# Fitting a minibinder to the helices of SoxS

How does a small protein grip a surface where oily and charged side chains lie side by side? It must cover leucines and aromatic rings without stranding the neighbouring lysines, arginines and carboxylates away from water. That is the problem posed by this largely helical site on the regulatory protein SoxS from Gimesia aquarii. Every structure and binding effect here comes from computation, not from measurement.

Target sequence: MDNIASGKSEEAEDEALTHLDAVWFRLADATEDQSLPRDSLSRACAYLAFHFHEPIRLPELSHEIAGCSPGHLARLFREELELSFSDYLIELRMQKGASLLQHSNRSIREIGARVGYADPSRFATHFRRRFGLSPSEFRSRLVKVPKRPG

Starting binder, 87 residues: MLRELFEELFRAFAIVMRPRSRSREELEEAFEALRRAYDEIREEAERLRRRGESGLSEEGEEFIENMPVDIELHYRIFEEQAERAER

Modelled complex:
Amino acid sequence: MDNIASGKSEEAEDEALTHLDAVWFRLADATEDQSLPRDSLSRACAYLAFHFHEPIRLPELSHEIAGCSPGHLARLFREELELSFSDYLIELRMQKGASLLQHSNRSIREIGARVGYADPSRFATHFRRRFGLSPSEFRSRLVKVPKRPG
Amino acid sequence: MLRELFEELFRAFAIVMRPRSRSREELEEAFEALRRAYDEIREEAERLRRRGESGLSEEGEEFIENMPVDIELHYRIFEEQAERAER
Repeated sequence: MDNIASGKSEEAEDEALTHLDAVWFRLADATEDQSLPRDSLSRACAYLAFHFHEPIRLPELSHEIAGCSPGHLARLFREELELSFSDYLIELRMQKGASLLQHSNRSIREIGARVGYADPSRFATHFRRRFGLSPSEFRSRLVKVPKRPG
Repeated sequence: MLRELFEELFRAFAIVMRPRSRSREELEEAFEALRRAYDEIREEAERLRRRGESGLSEEGEEFIENMPVDIELHYRIFEEQAERAER
């Protein structure tokens, strides 16, 4: 009458897999474990890892995610990462775009959209500024080099 | 099993997101731990998929696919800061 089945761990594991960003923020809020992100910058960067493709503004990120003022978060980006928030987000998106060019056959327009660029010409402009090649040229170089087995 | 692996991942990731408050050795160890946890998560997620079990959400799959990019970005930030300190 007192034997309660201990099947909760498998359900919790499935739930954690389904809502990774929610688990990350809940664990950070609910625990004093220093290895989970509790500070404003770590919370912001963790959120960006999941949501880089969405339109994100510094005030919203600061108030709703990081729990601080936009000026404070901007300072943390510059002091800890030596990048502005905008430059960090652009860099993250450019790296994600390069990865998609390497590992998929998606069109340049689709890749730009998937990394948060509704306008393909802006994606191409930022990509060329970062990598020295247009997205098309970047992909063409990858095709000419034999792919190594994974 | 996946929950514990994600906790390991998040712990390492929090360290690498704060490079100025960490020693070089701490950061190198954290990057190693981060890559190891990532590899183990990928293997376990693939095992679950092969067994047809309820696995990662679409967001979870995208997170795993994208994580090497986040790791590389922060490793580059670390390297640039370390390079500057040597000058």

Residues belong to the binder unless called the target's. Each mutant is built on, and compared with, the current lead, which at first is the starting binder.

## Helix 3 and its neighbours

L73Q replaces a helix 3 leucine that rests against the target's Y88 and L92. Is this mutant the better binder?

Prediction: No, it is worse, and it cannot be placed reliably on the target. A polar amide is probably a poor partner for a ring and a leucine.

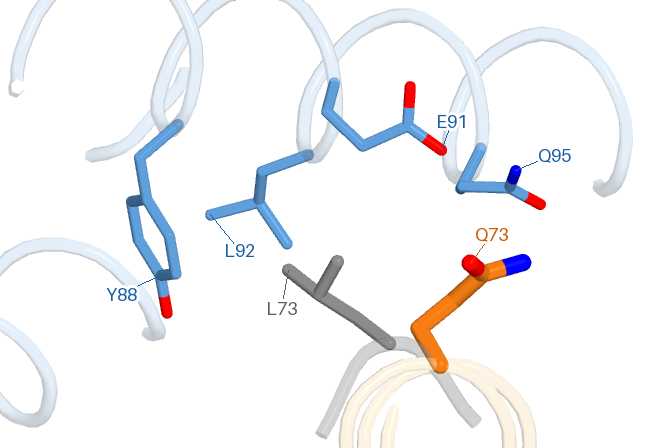
L73Q, laid onto the lead's pose, near target Y88 and L92, with the old side chain gray, the new one orange and target residues blue. Each close-up shows one of several predicted models, with close polar atoms joined by dashes; a bond that most other predictions lack is treated as absent in the text.

L73F puts a ring in the same spot, while V69A trims a valine lying against the target's Q95 and K96. What is the effect on binding?

Prediction: Unfavourable; binding suffers, and no dependable pose emerges. Phenylalanine is still hydrophobic, so it may be the wrong shape, or alanine may cover too little surface.

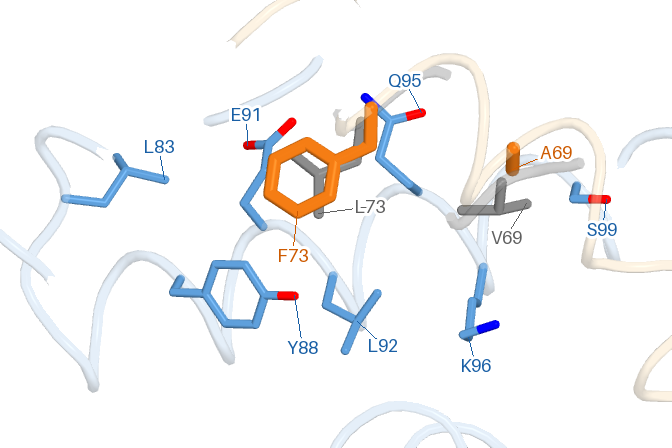
L73F and V69A with target Y88, L92, Q95 and K96.

F6A removes a helix 1 ring from the target's L20. H74N replaces a histidine that touches the target's L81 and Y88 and hydrogen-bonds to the tyrosine. How would binding shift?

Prediction: It would likely weaken. The binder's position becomes uncertain, perhaps because both replacements bury less surface, though we cannot apportion the loss.

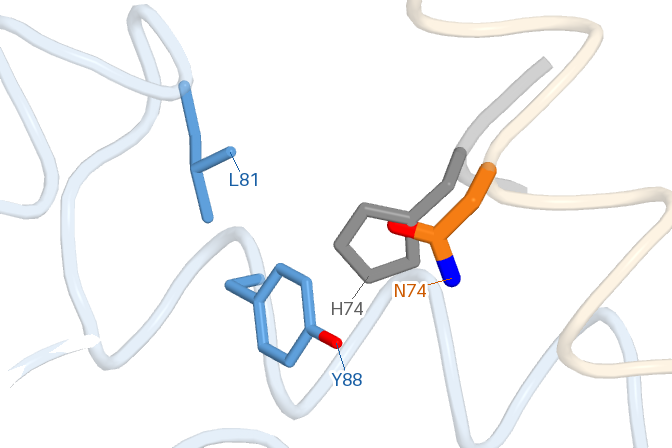
H74N, laid onto the lead's pose, near target L81 and Y88.

F13Y adds a hydroxyl to a ring touching the target's W24, and V69Q replaces the valine beside the target's Q95 and K96. Does the pair raise binding?

Prediction: It doesn't; it lowers it, leaving no trustworthy placement. Each change brings a polar group to a packing contact, which could cost more in lost hydration than it repays.

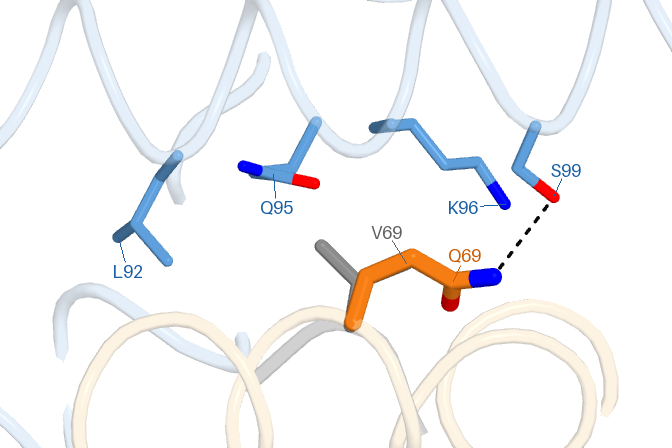
V69Q among target L92, Q95, K96 and S99.

## The loops and the flanks of the site

P19V changes a proline in the loop after helix 1, where it leans on the target's L81. Does this make a better binder?

Prediction: No, a far worse one, with no convincing pose. Valine is similarly sized and nonpolar, so the likely loss is proline's restraint on the loop backbone.

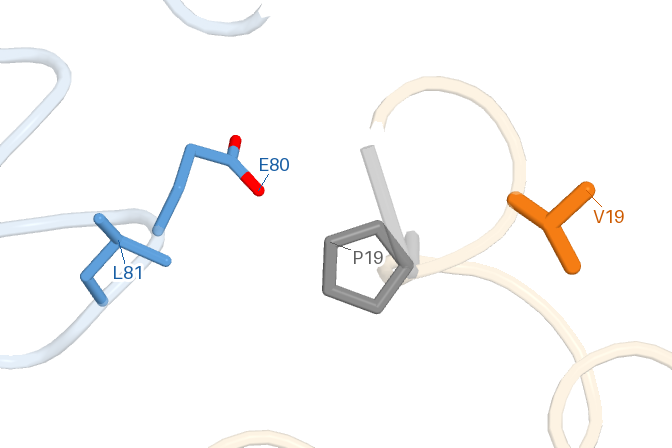
P19V beside target E80 and L81.

L2R replaces a leucine touching the target's L17. N66R replaces an asparagine that lies against the target's K96, with a hydrogen bond involving the backbone. What happens to binding?

Prediction: It suffers, and the complex is poorly defined. An arginine may be repelled by that lysine, while the other trades an oily contact for a charge.

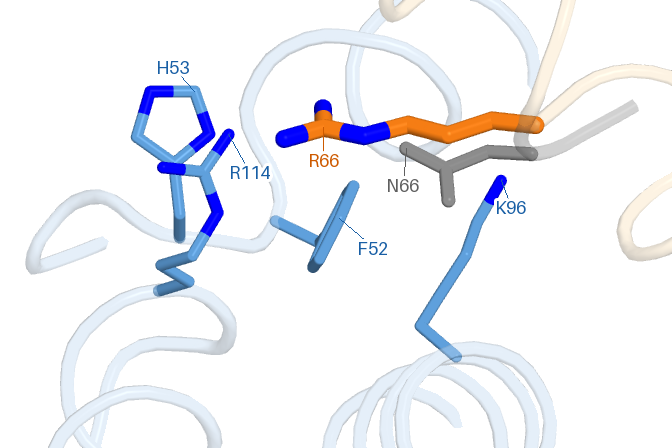
N66R near target F52, H53, K96 and R114.

L56F enlarges a loop residue that only grazes the target's L17. Which way would binding move?

Prediction: It would probably not shift. The binder settles somewhat differently, but the ring also just brushes that leucine, apparently burying little more. The starting binder remains the current lead.

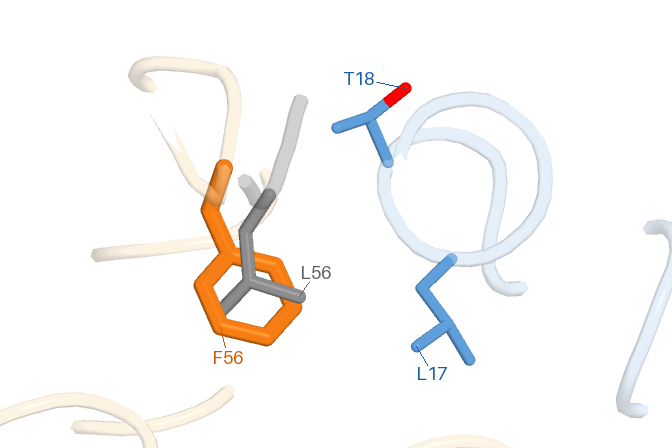
L56F beside target L17 and T18.

## Charges along helix 1 and the loop

R3E reverses the charge of a residue that scarcely reaches the target's L27. G60E adds a side chain in helix 3, where glycine just skims the target's L17 and L20. Do these changes raise binding?

Prediction: They do, and both enter the current lead. E3 lies against the target's V23 and R26, forming a salt bridge with the arginine. E60 packs with the target's H19 and L20 and hydrogen-bonds to that histidine's backbone. Two nearly idle positions gain partners, and either could explain the improvement.

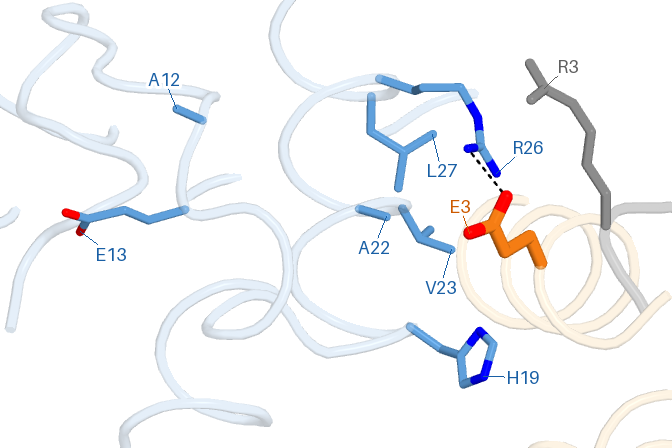
R3E with target H19, V23, R26 and L27.

E7D shortens a side chain that is salt-bridged to the target's R26, and R84N removes the charge paired with the target's E82. Is this mutant an improvement?

Prediction: No, it is worse. D7 keeps its salt bridge, whereas N84 hardly reaches the target's E82. The lost ion pair is the more obvious suspect, though the shorter aspartate may contribute.

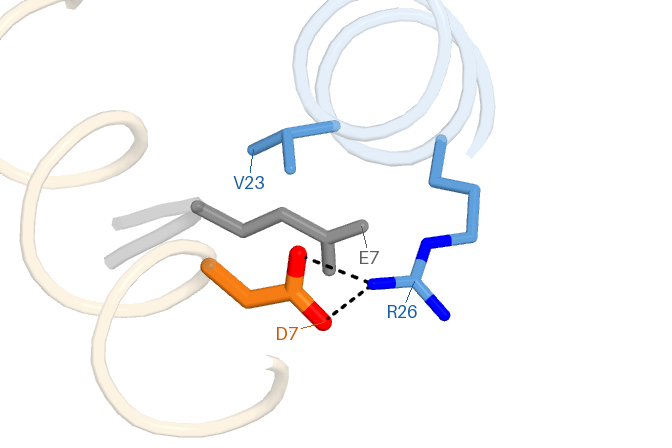
E7D with target V23 and R26.

R18V replaces a loop arginine that lies along the target's D39, L41 and E80, forming salt bridges with both acids. What is the effect?

Prediction: Strongly unfavourable; binding suffers greatly, and no reliable pose remains. Valine has neither the reach nor the charge to link those carboxylates, which suggests that R18 anchors the loop.

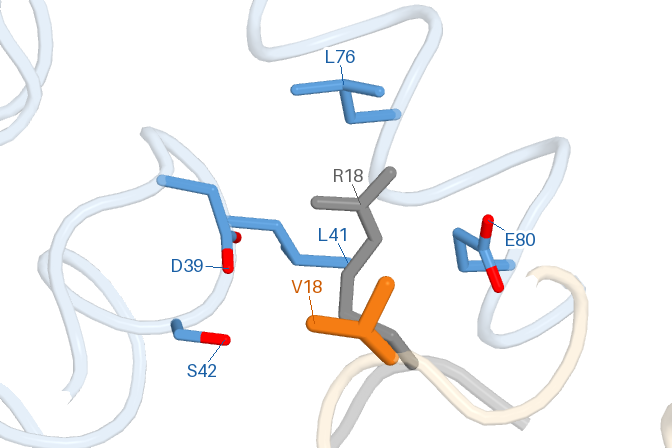
R18V, laid onto the lead's pose, near target D39, L41 and E80.

## Around the target's S42 and E80

M17T shortens a loop residue that touches the target's S42, C45 and A46. How would binding respond?

Prediction: It would probably strengthen a great deal, so T17 joins the current lead. Threonine hydrogen-bonds to the target's S42 and still touches its C45. Elsewhere, F13 gains contact with the target's C45 and A46, and D70 with its A49. The smaller side chain plausibly lets the surfaces close together.

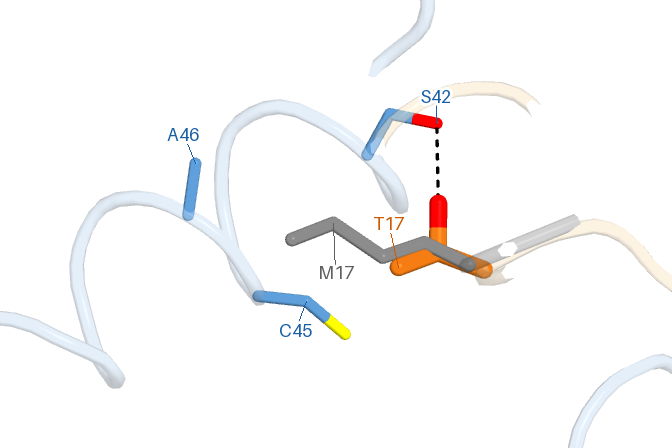
M17T against target S42, C45 and A46.

A14E replaces an alanine that touches the target's P37 and has a backbone hydrogen bond to its S42. R76K swaps a positive side chain near the target's R130, itself positive. Does binding rise?

Prediction: It doesn't; binding is flat, and the current lead stands. E14 keeps the old contacts, packs against the target's S42 and hydrogen-bonds to the backbone of its R38, but approaches its negative D39. K76 still faces a like charge. The pose moves, taking F6, E60 and F63 off the target's L20 and bringing F6 onto its L27. Gains and losses may cancel.

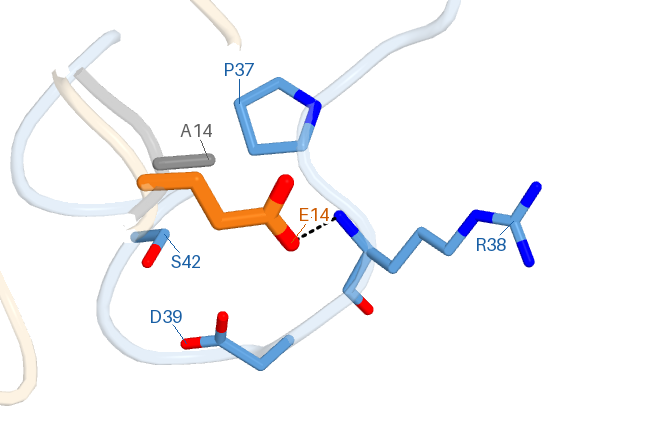
A14E with target P37, R38, D39 and S42.

R20Q neutralises a loop residue lying against the target's E80, and N66D makes the residue against the target's K96 negative. Both old residues hold their partners through backbone hydrogen bonds. Is this the better binder?

Prediction: Yes, it is better, and both changes pass into the current lead. The local contacts persist, while E3 gains packing and a hydrogen bond with the target's H19, and E60 reaches its T18. An acid beside lysine makes sense, and would fit the N66R mutant's loss, but neither change is tested alone.

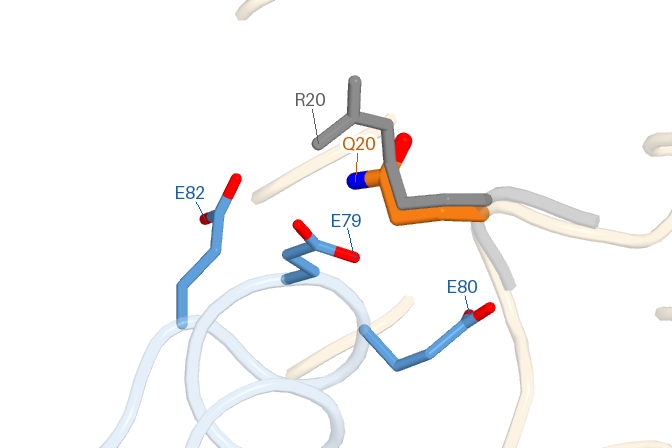
R20Q near target E79, E80 and E82.

## Helix 1 and the adjoining loop

E7M puts a nonpolar side chain in place of the glutamate paired with the target's R26. What does that do to binding?

Prediction: Binding suffers severely. M7 finds no lasting partner, and the binder shifts. E3 loses its hydrogen bond to the target's H19, S21 loses its backbone bond to the target's E80, and R42 approaches the target's like-charged R148. The salt bridge seems to help position the whole binder.

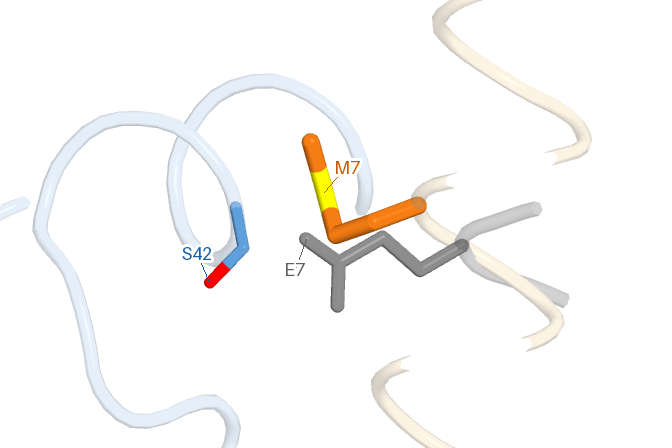
E7M, with the old binder laid onto the new pose and target S42 drawn.

S21Q lengthens a serine whose side chain and backbone hydrogen-bond to the target's E80. I77A trims an isoleucine resting on the target's L81. How would binding shift?

Prediction: It would likely weaken sharply, with no well-defined complex. Glutamine may overshoot the serine's partner, and alanine may leave a gap; either could loosen the grip here.

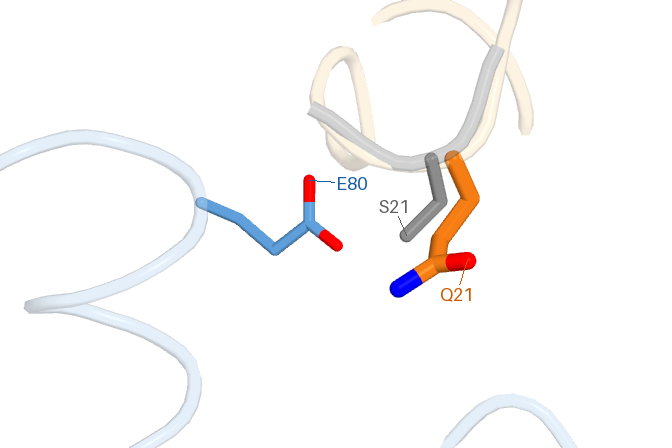
S21Q, laid onto the lead's pose, beside target E80.

T17Y places a large ring where threonine meets the target's S42 and C45. G55M adds a side chain where a loop glycine barely reaches the target's H19. Does this raise binding?

Prediction: It doesn't; it lowers it greatly, and the pose is uncertain. Crowding at position 17 would agree with threonine's advantage over methionine, although losing glycine could also strain its loop.

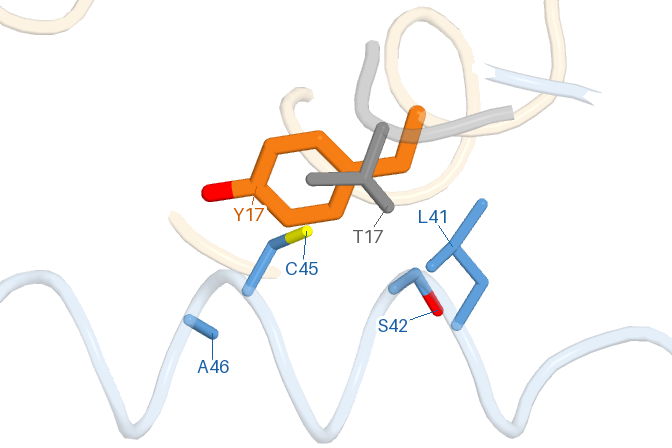
T17Y with target L41, S42, C45 and A46.

E3W replaces the glutamate that touches the target's V23, hydrogen-bonds to its H19 and pairs with its R26. S21R replaces the serine bonded to the target's E80. Is this mutant better?

Prediction: No, it is far worse. W3 makes no stable contact, and R21 merely brushes the target's E82. As the binder moves, F6 leaves the target's H19, F10 leaves its L20, and E7 loses its salt bridge to the target's R26. Bulk apparently cannot replace these well-placed polar groups.

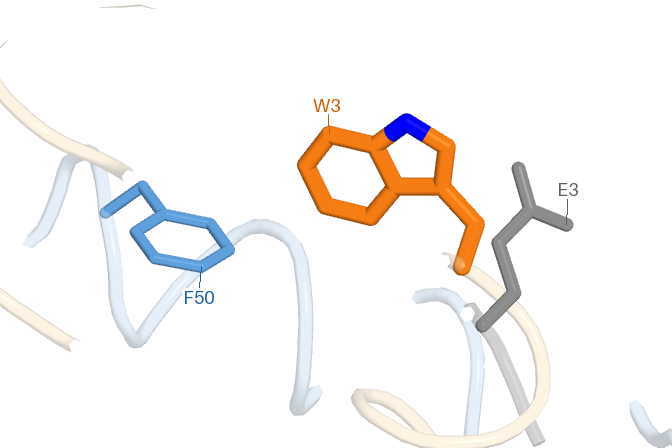
E3W, with the old binder laid onto the new pose and target F50 drawn.

F10R replaces a ring nestled among the target's L20, V23, L27 and A46. F63I replaces another, against the target's L20, A49 and F50. What is the effect?

Prediction: Very unfavourable; binding falls steeply, and the binder cannot be confidently placed. Burying a charge in that oily patch is probably costly, and isoleucine may not fill the other ring's space.

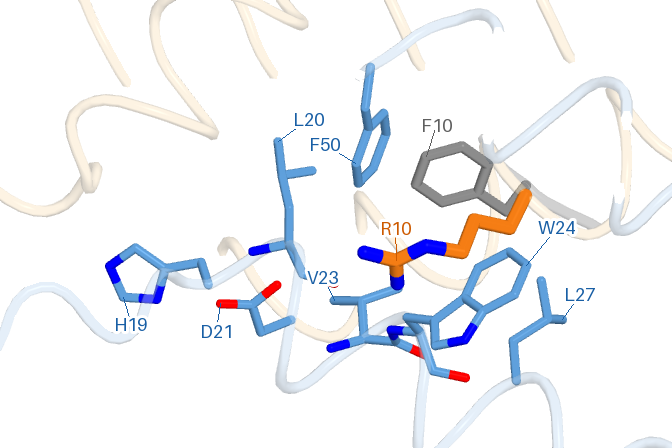
F10R, laid onto the lead's pose, near target L20, V23, L27 and F50.

## The whole interface

The best design overall carries R3E, M17T, R20Q, G60E and N66D. It is predicted to bind far better than the starting binder, with a confidently modelled interface.

Final sequence: MLEELFEELFRAFAIVTRPQSRSREELEEAFEALRRAYDEIREEAERLRRRGESGLSEEEEEFIEDMPVDIELHYRIFEEQAERAER

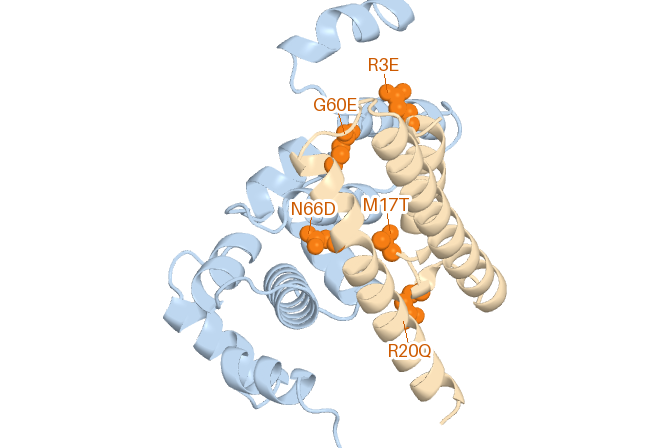
The final complex, with the target pale blue, the binder pale orange and side chains that differ from the start as orange spheres.

What does this target want? The predictions favour a nonpolar core: rings at 6, 10, 13 and 63 over the target's L20, V23, C45, A46 and F50, with V69, L73, H74 and I77 along its L81, Y88, L92 and Q95. Of these, only L73 is changed alone, so the others' individual roles are inferred.

In the loop, they favour small, polar threonine at 17, arginine at 18 between the target's D39 and E80, and proline at 19, each supported by a single change. Serine at 21 appears to suit the target's E80, and position 20 accepts glutamine.

At the rim, they favour acids at 3 and 7 facing the target's R26, at 60 beside its H19 backbone and at 66 beside its K96, with arginine at 84 facing its E82. Apart from position 7, this evidence comes from paired changes.

The predictions argue against bulk at 17, loosening the loop, shrinking core side chains or making them polar, and giving up the salt bridges at 7 and 18.